The site on the preprotein translocase subunit SecB poses a mixed chemical problem. A binder has to accommodate a β-strand with its backbone hydrogen-bonding groups, a nonpolar patch rich in proline and alanine, and several charged side chains, all with one surface.

Target sequence: MLQIKPVKFRLKALEIADASDVDLELGDKKLSLSVEALRITDNLVEIALHLRLLHDEGMGMKVNYAVEFEVKNEKVAEFIVTDETLQDTFMQVNAPAIAYPFLRAFVATVCTNSGLNPLMLPPVNFQAMFNARQKNGPVPAQKSAIIEVN

Starting minibinder, 86 residues: SKLLKPNWSLYYIDDEGDLASVIVVADEYSEEYEEQFKKLLDYIKEKFPDVDPSIFKDKDMGQLALSVVAPDEETADELYDYLKNN

Folding the sequences together gives this model.
């Protein structure tokens, strides 16, 4: 059985400016969120949350917020993260669900400290999103694996 | 929108592989809102049979959400526009 433990929280990138000065690529929508899982070392996985947001007051925000997880199997002394590990529900559901509340808090704090009306991101059902990806069959591995490099 | 109460929020979230979600959020949890979300869920499934709606509670924020995962962005866009304008 896999065990995951968050060990590091970090803001990798933040852009906030008038929406006309930020390439949000949102069309007529106000929010886009994607999740990326990357192996850092043999037992360390990064879950990166990529947020693009149009605030009601006309500010655009792009955020790359990440949480690093230590991954263990209590029955394996030197567990090594594999591609199968990255596709497991612990990485695709549990880890994003742990990380997302921190992004929600960060965004609210940025808005409050930037003179913007408070904004609370919506709740996200990562299990439902994972289930949908399984039902729609394979997508290109690069899109579904959330792995930047070979 | 006649389908959504004025104090409910509507969100669109892109996902990988051309998947997208439409989310209706009530900022408080109540039995009345849960029953209303169940009716809305049934209506959405009837109108958009290819989507996957579910209701869940966000205990951290005291919110109730109806999350609808669509098989593609075109379906998600149609659902979003439908809920927004009806």
């Amino acid at each position: 059985m896999l065990q995951i433990k968050p060990v590091k929280f970090r803001l990798k990138a933040l852009e906030i400016a008038d929406a006309s000065d930020v390439d949000l690529e949102l069309g007529d929508k106000k929010l886009s969120l994607s999740v990326e899982a990357l192996r850092i070392t043999d037992n360390l996985v990064e879950i990166a949350l990529h947020l693009r947001l149009l605030h009601d007051e006309g500010m655009g925000m792009k955020v790359n917020y990440a949480v690093e997880f230590e991954v263990k199997n209590e029955k394996v002394a030197e567990f090594i993260v594999t591609d199968e590990t990255l596709q497991d529900t612990f990485m695709q559901v549990n880890a994003p669900a742990i990380a997302y509340p921190f992004l929600r808090a960060f965004v609210a704090t940025v808005c409050t400290n930037s003179g913007l009306n408070p904004l609370m991101l919506p709740p996200v059902n990562f299990q439902a999103m994972f289930n949908a990806r399984q039902k729609n069959g394979p997508v290109p591995a690069q899109k579904s694996a959330i792995i930047e490099v070979n | 929108s006649k389908l959504l109460k004025p104090n409910w929020s509507l969100y669109y979230i892109d996902d990988e592989g051309d998947l997208a979600s439409v989310i209706v959020v009530a900022d408080e949890y109540s039995e009345e809102y849960e029953e209303q979300f169940k009716k809305l869920l049934d209506y959405i499934k009837e109108k958009f049979p290819d989507v996957d709606p579910s209701i869940f509670k966000d205990k951290d924020m005291g919110q109730l959400a109806l999350s609808v995962v669509a098989p593609d962005e075109e379906t998600a866009d149609e659902l979003y526009d439908y809920l927004k304008n009806n």

Structures and outcomes were all computed, not measured, with each effect judged by comparing predicted interfaces. Every mutant was made from the best design so far, the incumbent.

At the start, the binder's first strand lay along target L31 to L33, its third crossed target P123 to N125, and its second and fourth met the target helix around A132.

## Mutant 1: P71K

P71K was computed to be strongly favorable and became the incumbent. The loop proline had grazed target N136, and the lysine only brushed target A132, too little to explain the gain. The binder also repositioned, bringing its D14 against target K29, so removing proline's backbone constraint may have allowed a better fit.

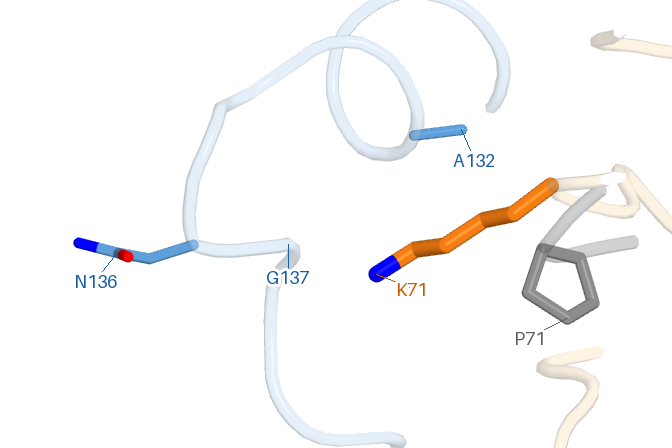
P71K near target A132, N136 and G137, with the old side chain gray, the new one orange and target residues blue. In every panel, a dashed line is a polar contact in that particular model; some don't hold up in repeat predictions, and the text doesn't count them.

## Mutant 2: V69I

V69I came out as unfavorable. On the fourth strand, valine had rested against target A128, M129 and A132, whereas isoleucine kept only A128. This helix face probably left little room for an extra carbon.

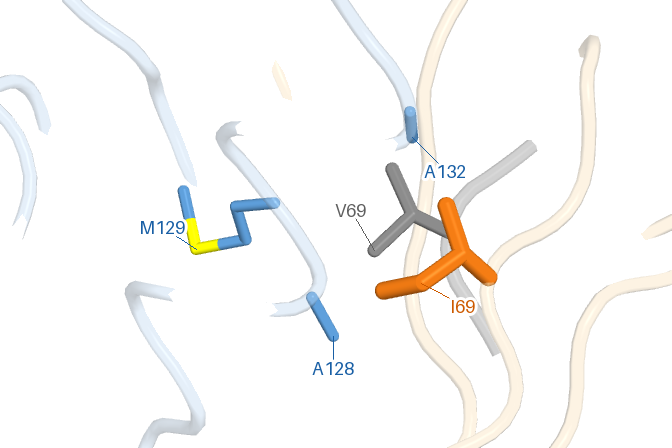
V69I beside target A128, M129 and A132.

## Mutant 3: D58S

D58S was computed to be strongly unfavorable. The third-strand aspartate had formed a salt bridge with target R104 and leaned on P123. Serine, short and neutral, traded both for target V149, and the binder moved, its first strand losing contacts with target K29, S32 and P122.

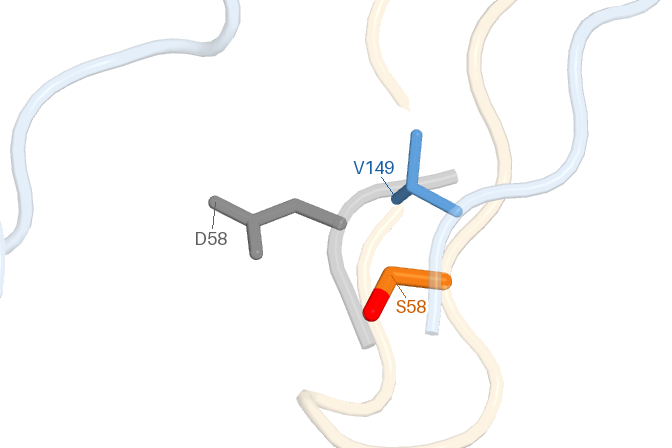
D58S near target V149, with the old binder overlaid on the new pose.

## Mutant 4: Y12F

The prediction for Y12F was unfavorable. Either ring at this first-strand position lay against target K29, although the binder settled differently and its L19 gained target M129. The contacts did not reveal why the hydroxyl mattered.

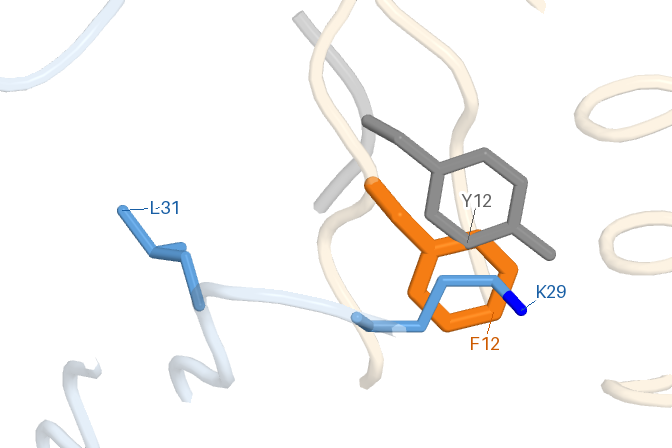
Y12F with target K29 and L31.

## Mutant 5: D58Y

D58Y was strongly unfavorable in the computation. Tyrosine kept target P123 and added V149, but could not replace the salt bridge to R104. Despite new contacts elsewhere, binder D14 also lost target K29 and a backbone hydrogen bond to L31.

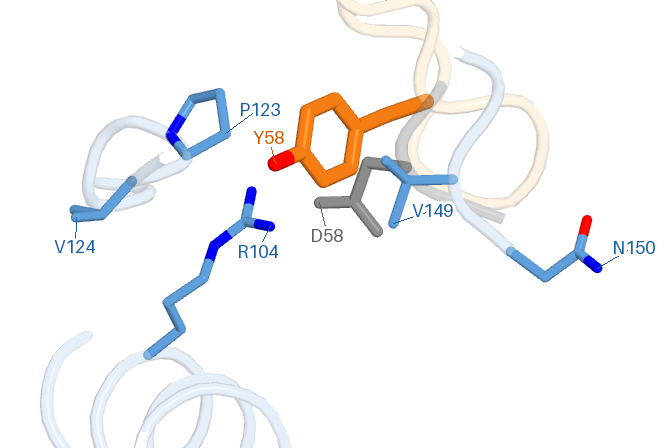
D58Y among target R104, P123, V124 and V149.

## Mutant 6: Y11L

Y11L was computed to be unfavorable. The first-strand tyrosine had covered target P122, while leucine, in a rearranged complex, touched target S32 and made backbone hydrogen bonds to L31 and L33. Binder W8 moved onto target L31 and P122, but binder Y12 and I13 lost contacts, which may have outweighed the gains.

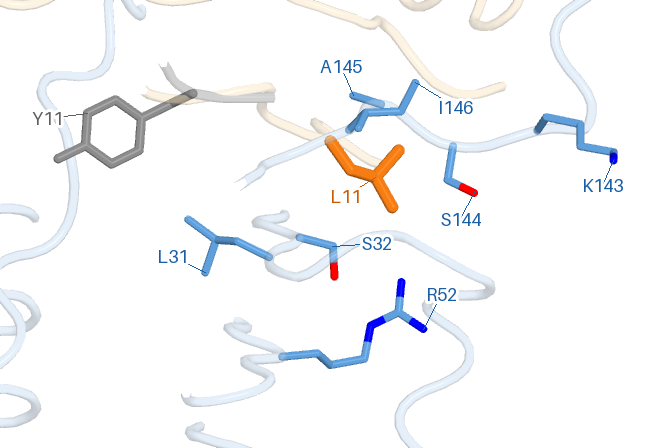
Y11L near target L31, S32 and R52, with the old binder superposed on the new pose.

## Mutant 7: D58W

For D58W, the computed effect was strongly unfavorable. Tryptophan touched target R104, P123 and V149, but offered no counter-charge, and binder D14 lost its backbone bond to target L31. With small and large neutral replacements all faring badly, the missing salt bridge was the likeliest common cause.

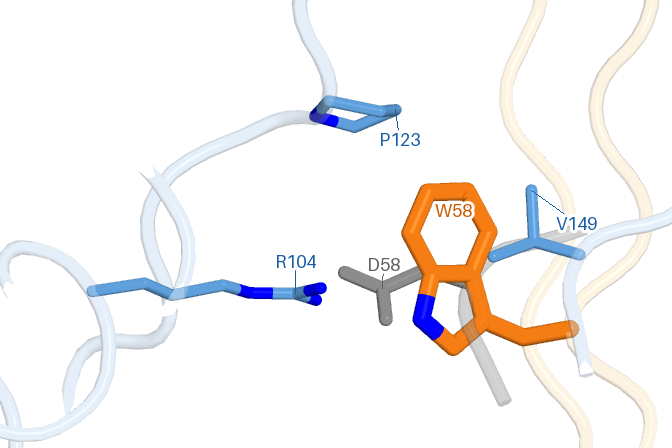
D58W with target R104, P123 and V149, the old binder overlaid on the new pose.

## Mutant 8: I13Y

I13Y was predicted to be strongly unfavorable. The first-strand isoleucine had nestled among target L31, L33 and P122. Tyrosine reached target V124 and hydrogen-bonded to the P122 backbone, but gave up L31 as the binder shifted. The long, polar-tipped ring was probably too bulky for this spot.

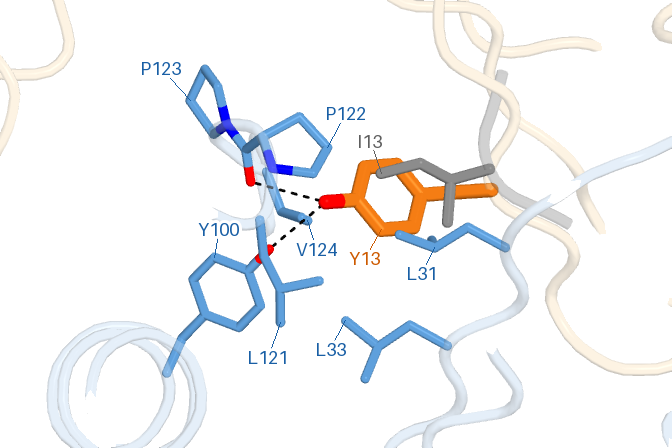
I13Y among target L31, L33, P122 and V124.

## Mutant 9: K59L

K59L was computed to be neutral and was not kept. Neither side chain at this loop position made lasting contact with the target, consistent with the indifference to charge.

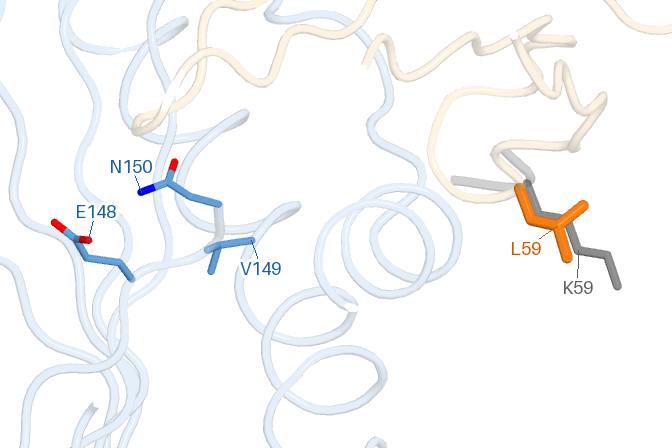
K59L with target E148, V149 and N150.

## Mutant 10: D14I

D14I was computed to be favorable and joined P71K in the incumbent. Isoleucine retained the contacts with target K29 and S32 and the backbone bonds to L31 and L33, and added L26. A β-branched hydrophobe plausibly suited both the strand and that leucine. The binder also adjusted, its E16 pairing with target R133 and its D60 meeting target P101.

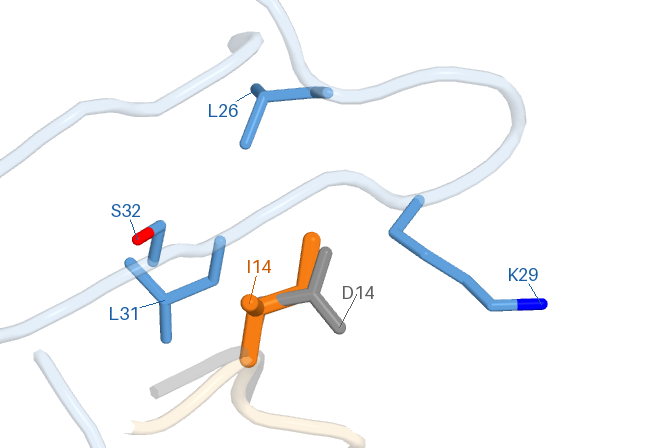
D14I beside target L26, K29, L31 and S32.

## Mutant 11: E16D

E16D made little computed difference, so the incumbent stood. The shorter first-strand acid lost the salt bridge to target R133 and only skimmed S34 and V35, suggesting that this ion pair contributed little.

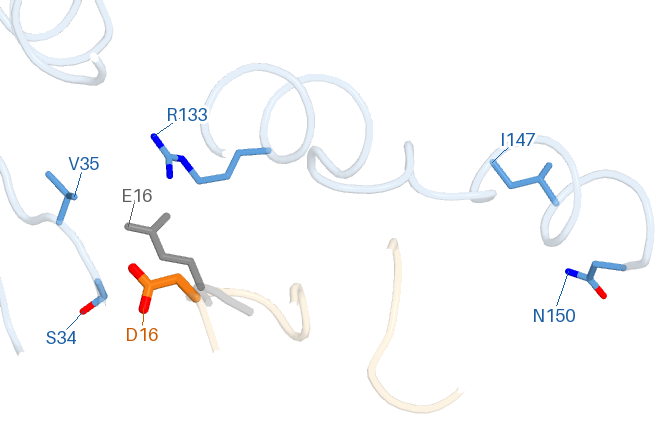
E16D near target S34, V35 and R133.

## Mutant 12: M61L

The prediction for M61L was favorable, and the edit was carried forward. The loop methionine had touched target R104 and M120, while leucine kept only R104. Binder D15 gained a salt bridge to target R133, and binder Q63 lost a hydrogen bond to target R104. That exchange did not clearly explain the improvement.

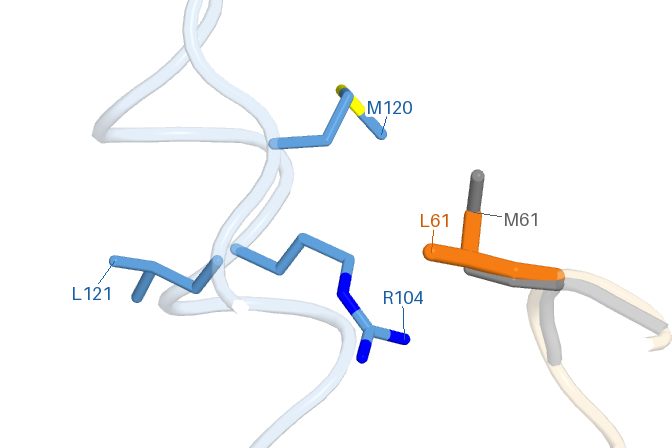
M61L with target R104, M120 and L121.

## Mutant 13: I13L

I13L came out neutral and was set aside. Isoleucine by now touched only target L31, and leucine added S32, L33, V124 and M129, while binder I14 lost target L26. A similarly sized aliphatic residue was tolerated, but its wider contacts brought no advantage.

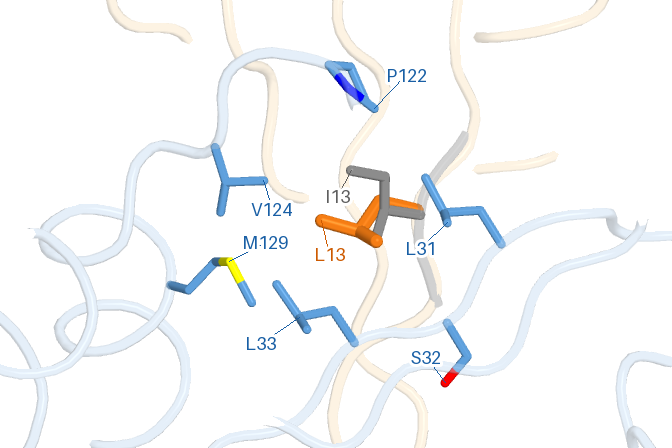
I13L among target L31, S32, L33, V124 and M129.

## Mutant 14: Y11W

Y11W was computed to be about even with the incumbent, which stayed. Tryptophan preserved the contact with target P122 and extended to L31 and L119. Set against the leucine result, this suggested that an aromatic face over the proline was what counted.

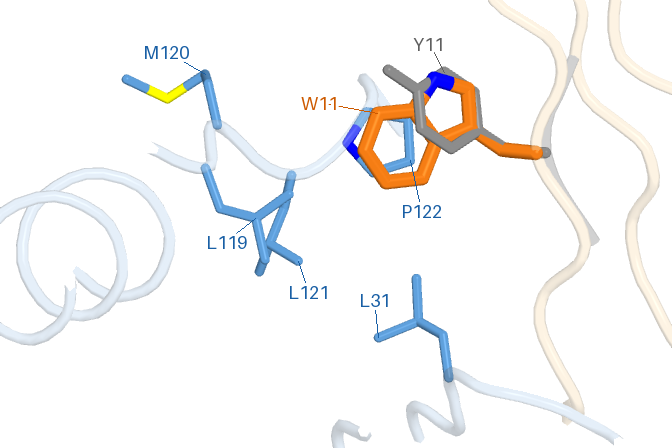
Y11W beside target L31, L119 and P122.

## Mutant 15: E16G

E16G had no appreciable computed effect and was dropped. Glutamate had rested against target R133, whereas glycine scarcely reached target L33. Binder D15 also lost its salt bridge to that arginine, another sign that pairing there was dispensable.

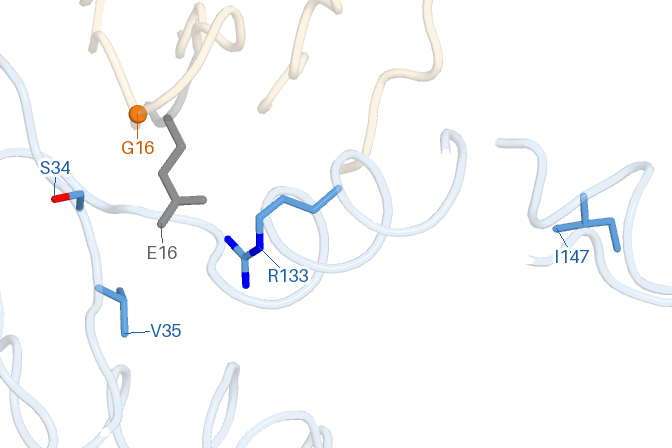
E16G near target S34, V35 and R133.

## Mutant 16: V69L

V69L was computed to be unfavorable. Leucine touched target A128 and A132 just as valine had, so the contacts alone gave no explanation. Since isoleucine also did worse, a size limit against these alanines seemed likely.

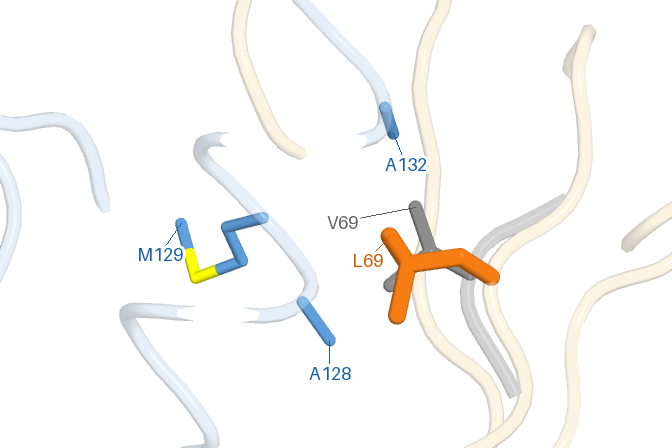
V69L beside target A128, M129 and A132.

## Mutant 17: D15S

D15S was neutral in the prediction, leaving the incumbent unchanged. The first-strand aspartate had contacted target M129 and paired with R133, while serine only grazed L33 and M129. That argued against this salt bridge as the source of the M61L gain.

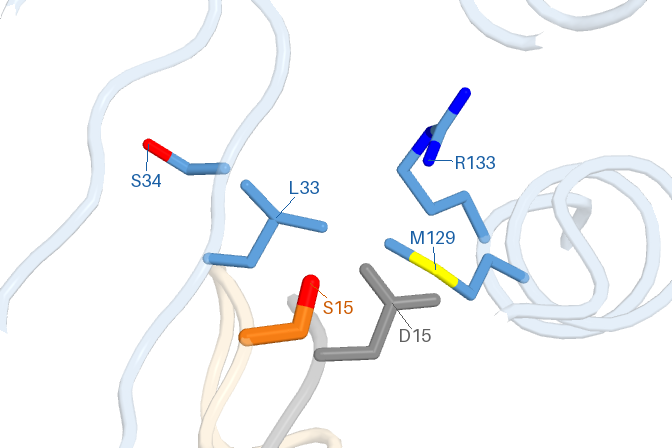
D15S with target L33, S34, M129 and R133.

## Mutant 18: I14L

I14L was computed to make little difference, and isoleucine stayed. Leucine held the same side-chain partners, target L26, K29 and S32, and the backbone pairing with L31 and L33. Nonpolar reach toward L26 therefore looked more important than β-branching.

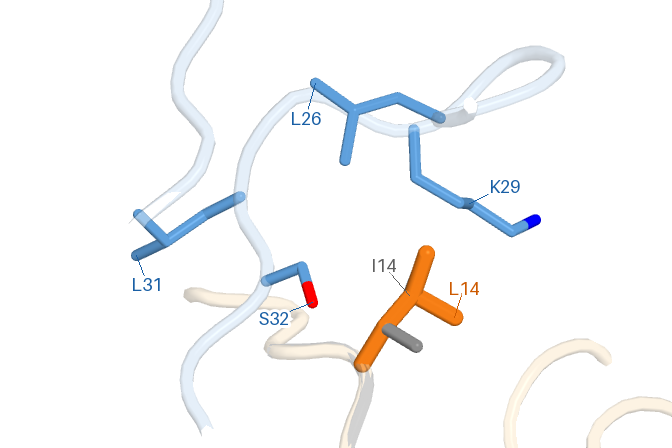
I14L beside target L26, K29, L31 and S32.

## Mutant 19: E16M

E16M was computed to be strongly unfavorable. The side chain exchanged target R133 for V35, and the binder moved, its I14 losing target L26, K29 and a hydrogen bond to S32. Because aspartate and glycine were tolerated, the likely trouble was methionine drawing the strand into a poorer position.

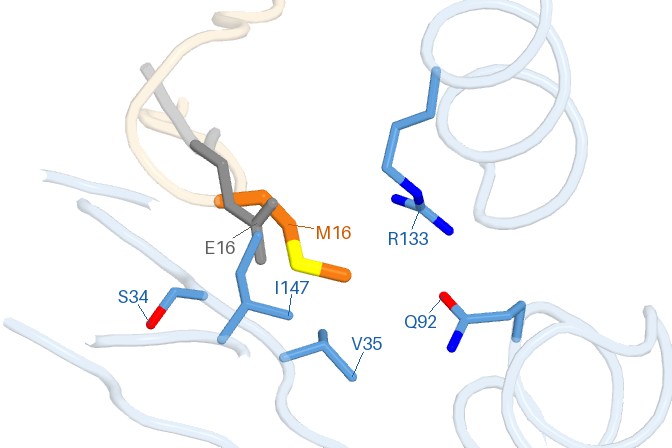
E16M near target S34, V35, Q92 and R133.

The best design overall carried P71K, D14I and M61L, and was computed to be far more favorable than the start, with a confidently predicted interface.

Final sequence: SKLLKPNWSLYYIIDEGDLASVIVVADEYSEEYEEQFKKLLDYIKEKFPDVDPSIFKDKDLGQLALSVVAKDEETADELYDYLKNN

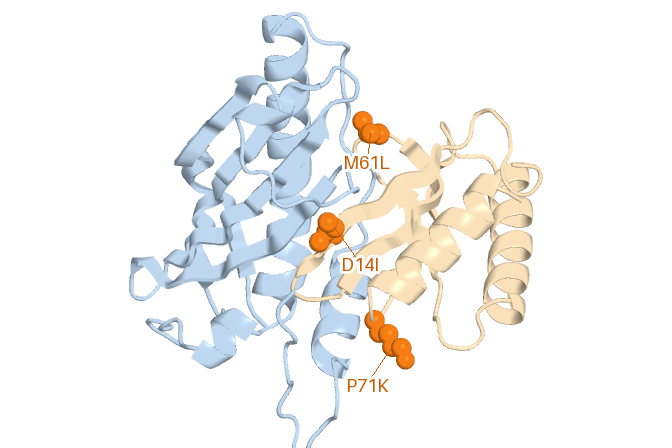
The final complex, with the target pale blue, the binder pale orange and the side chains from P71K, D14I and M61L as orange spheres.

The predictions favored a binder whose first strand paired with the backbone of target L31 and L33. Along that strand they preferred an aromatic at 11 over target P122, tyrosine at 12 against target K29, and isoleucine or leucine at 13 and 14, the latter position reaching target L26. Elsewhere on the binder they favored aspartate at 58 opposite target R104 and a compact valine at 69 against target A128 and A132, along with lysine over proline at 71 and leucine over methionine at 61, for less evident reasons.

Binder position 59 and the ion pairs with target R133 appeared to matter little. The changes to avoid, by these predictions, were removing the charge at 58, enlarging 69, putting tyrosine at 13 or methionine at 16, and losing the ring at 11 or the hydroxyl at 12.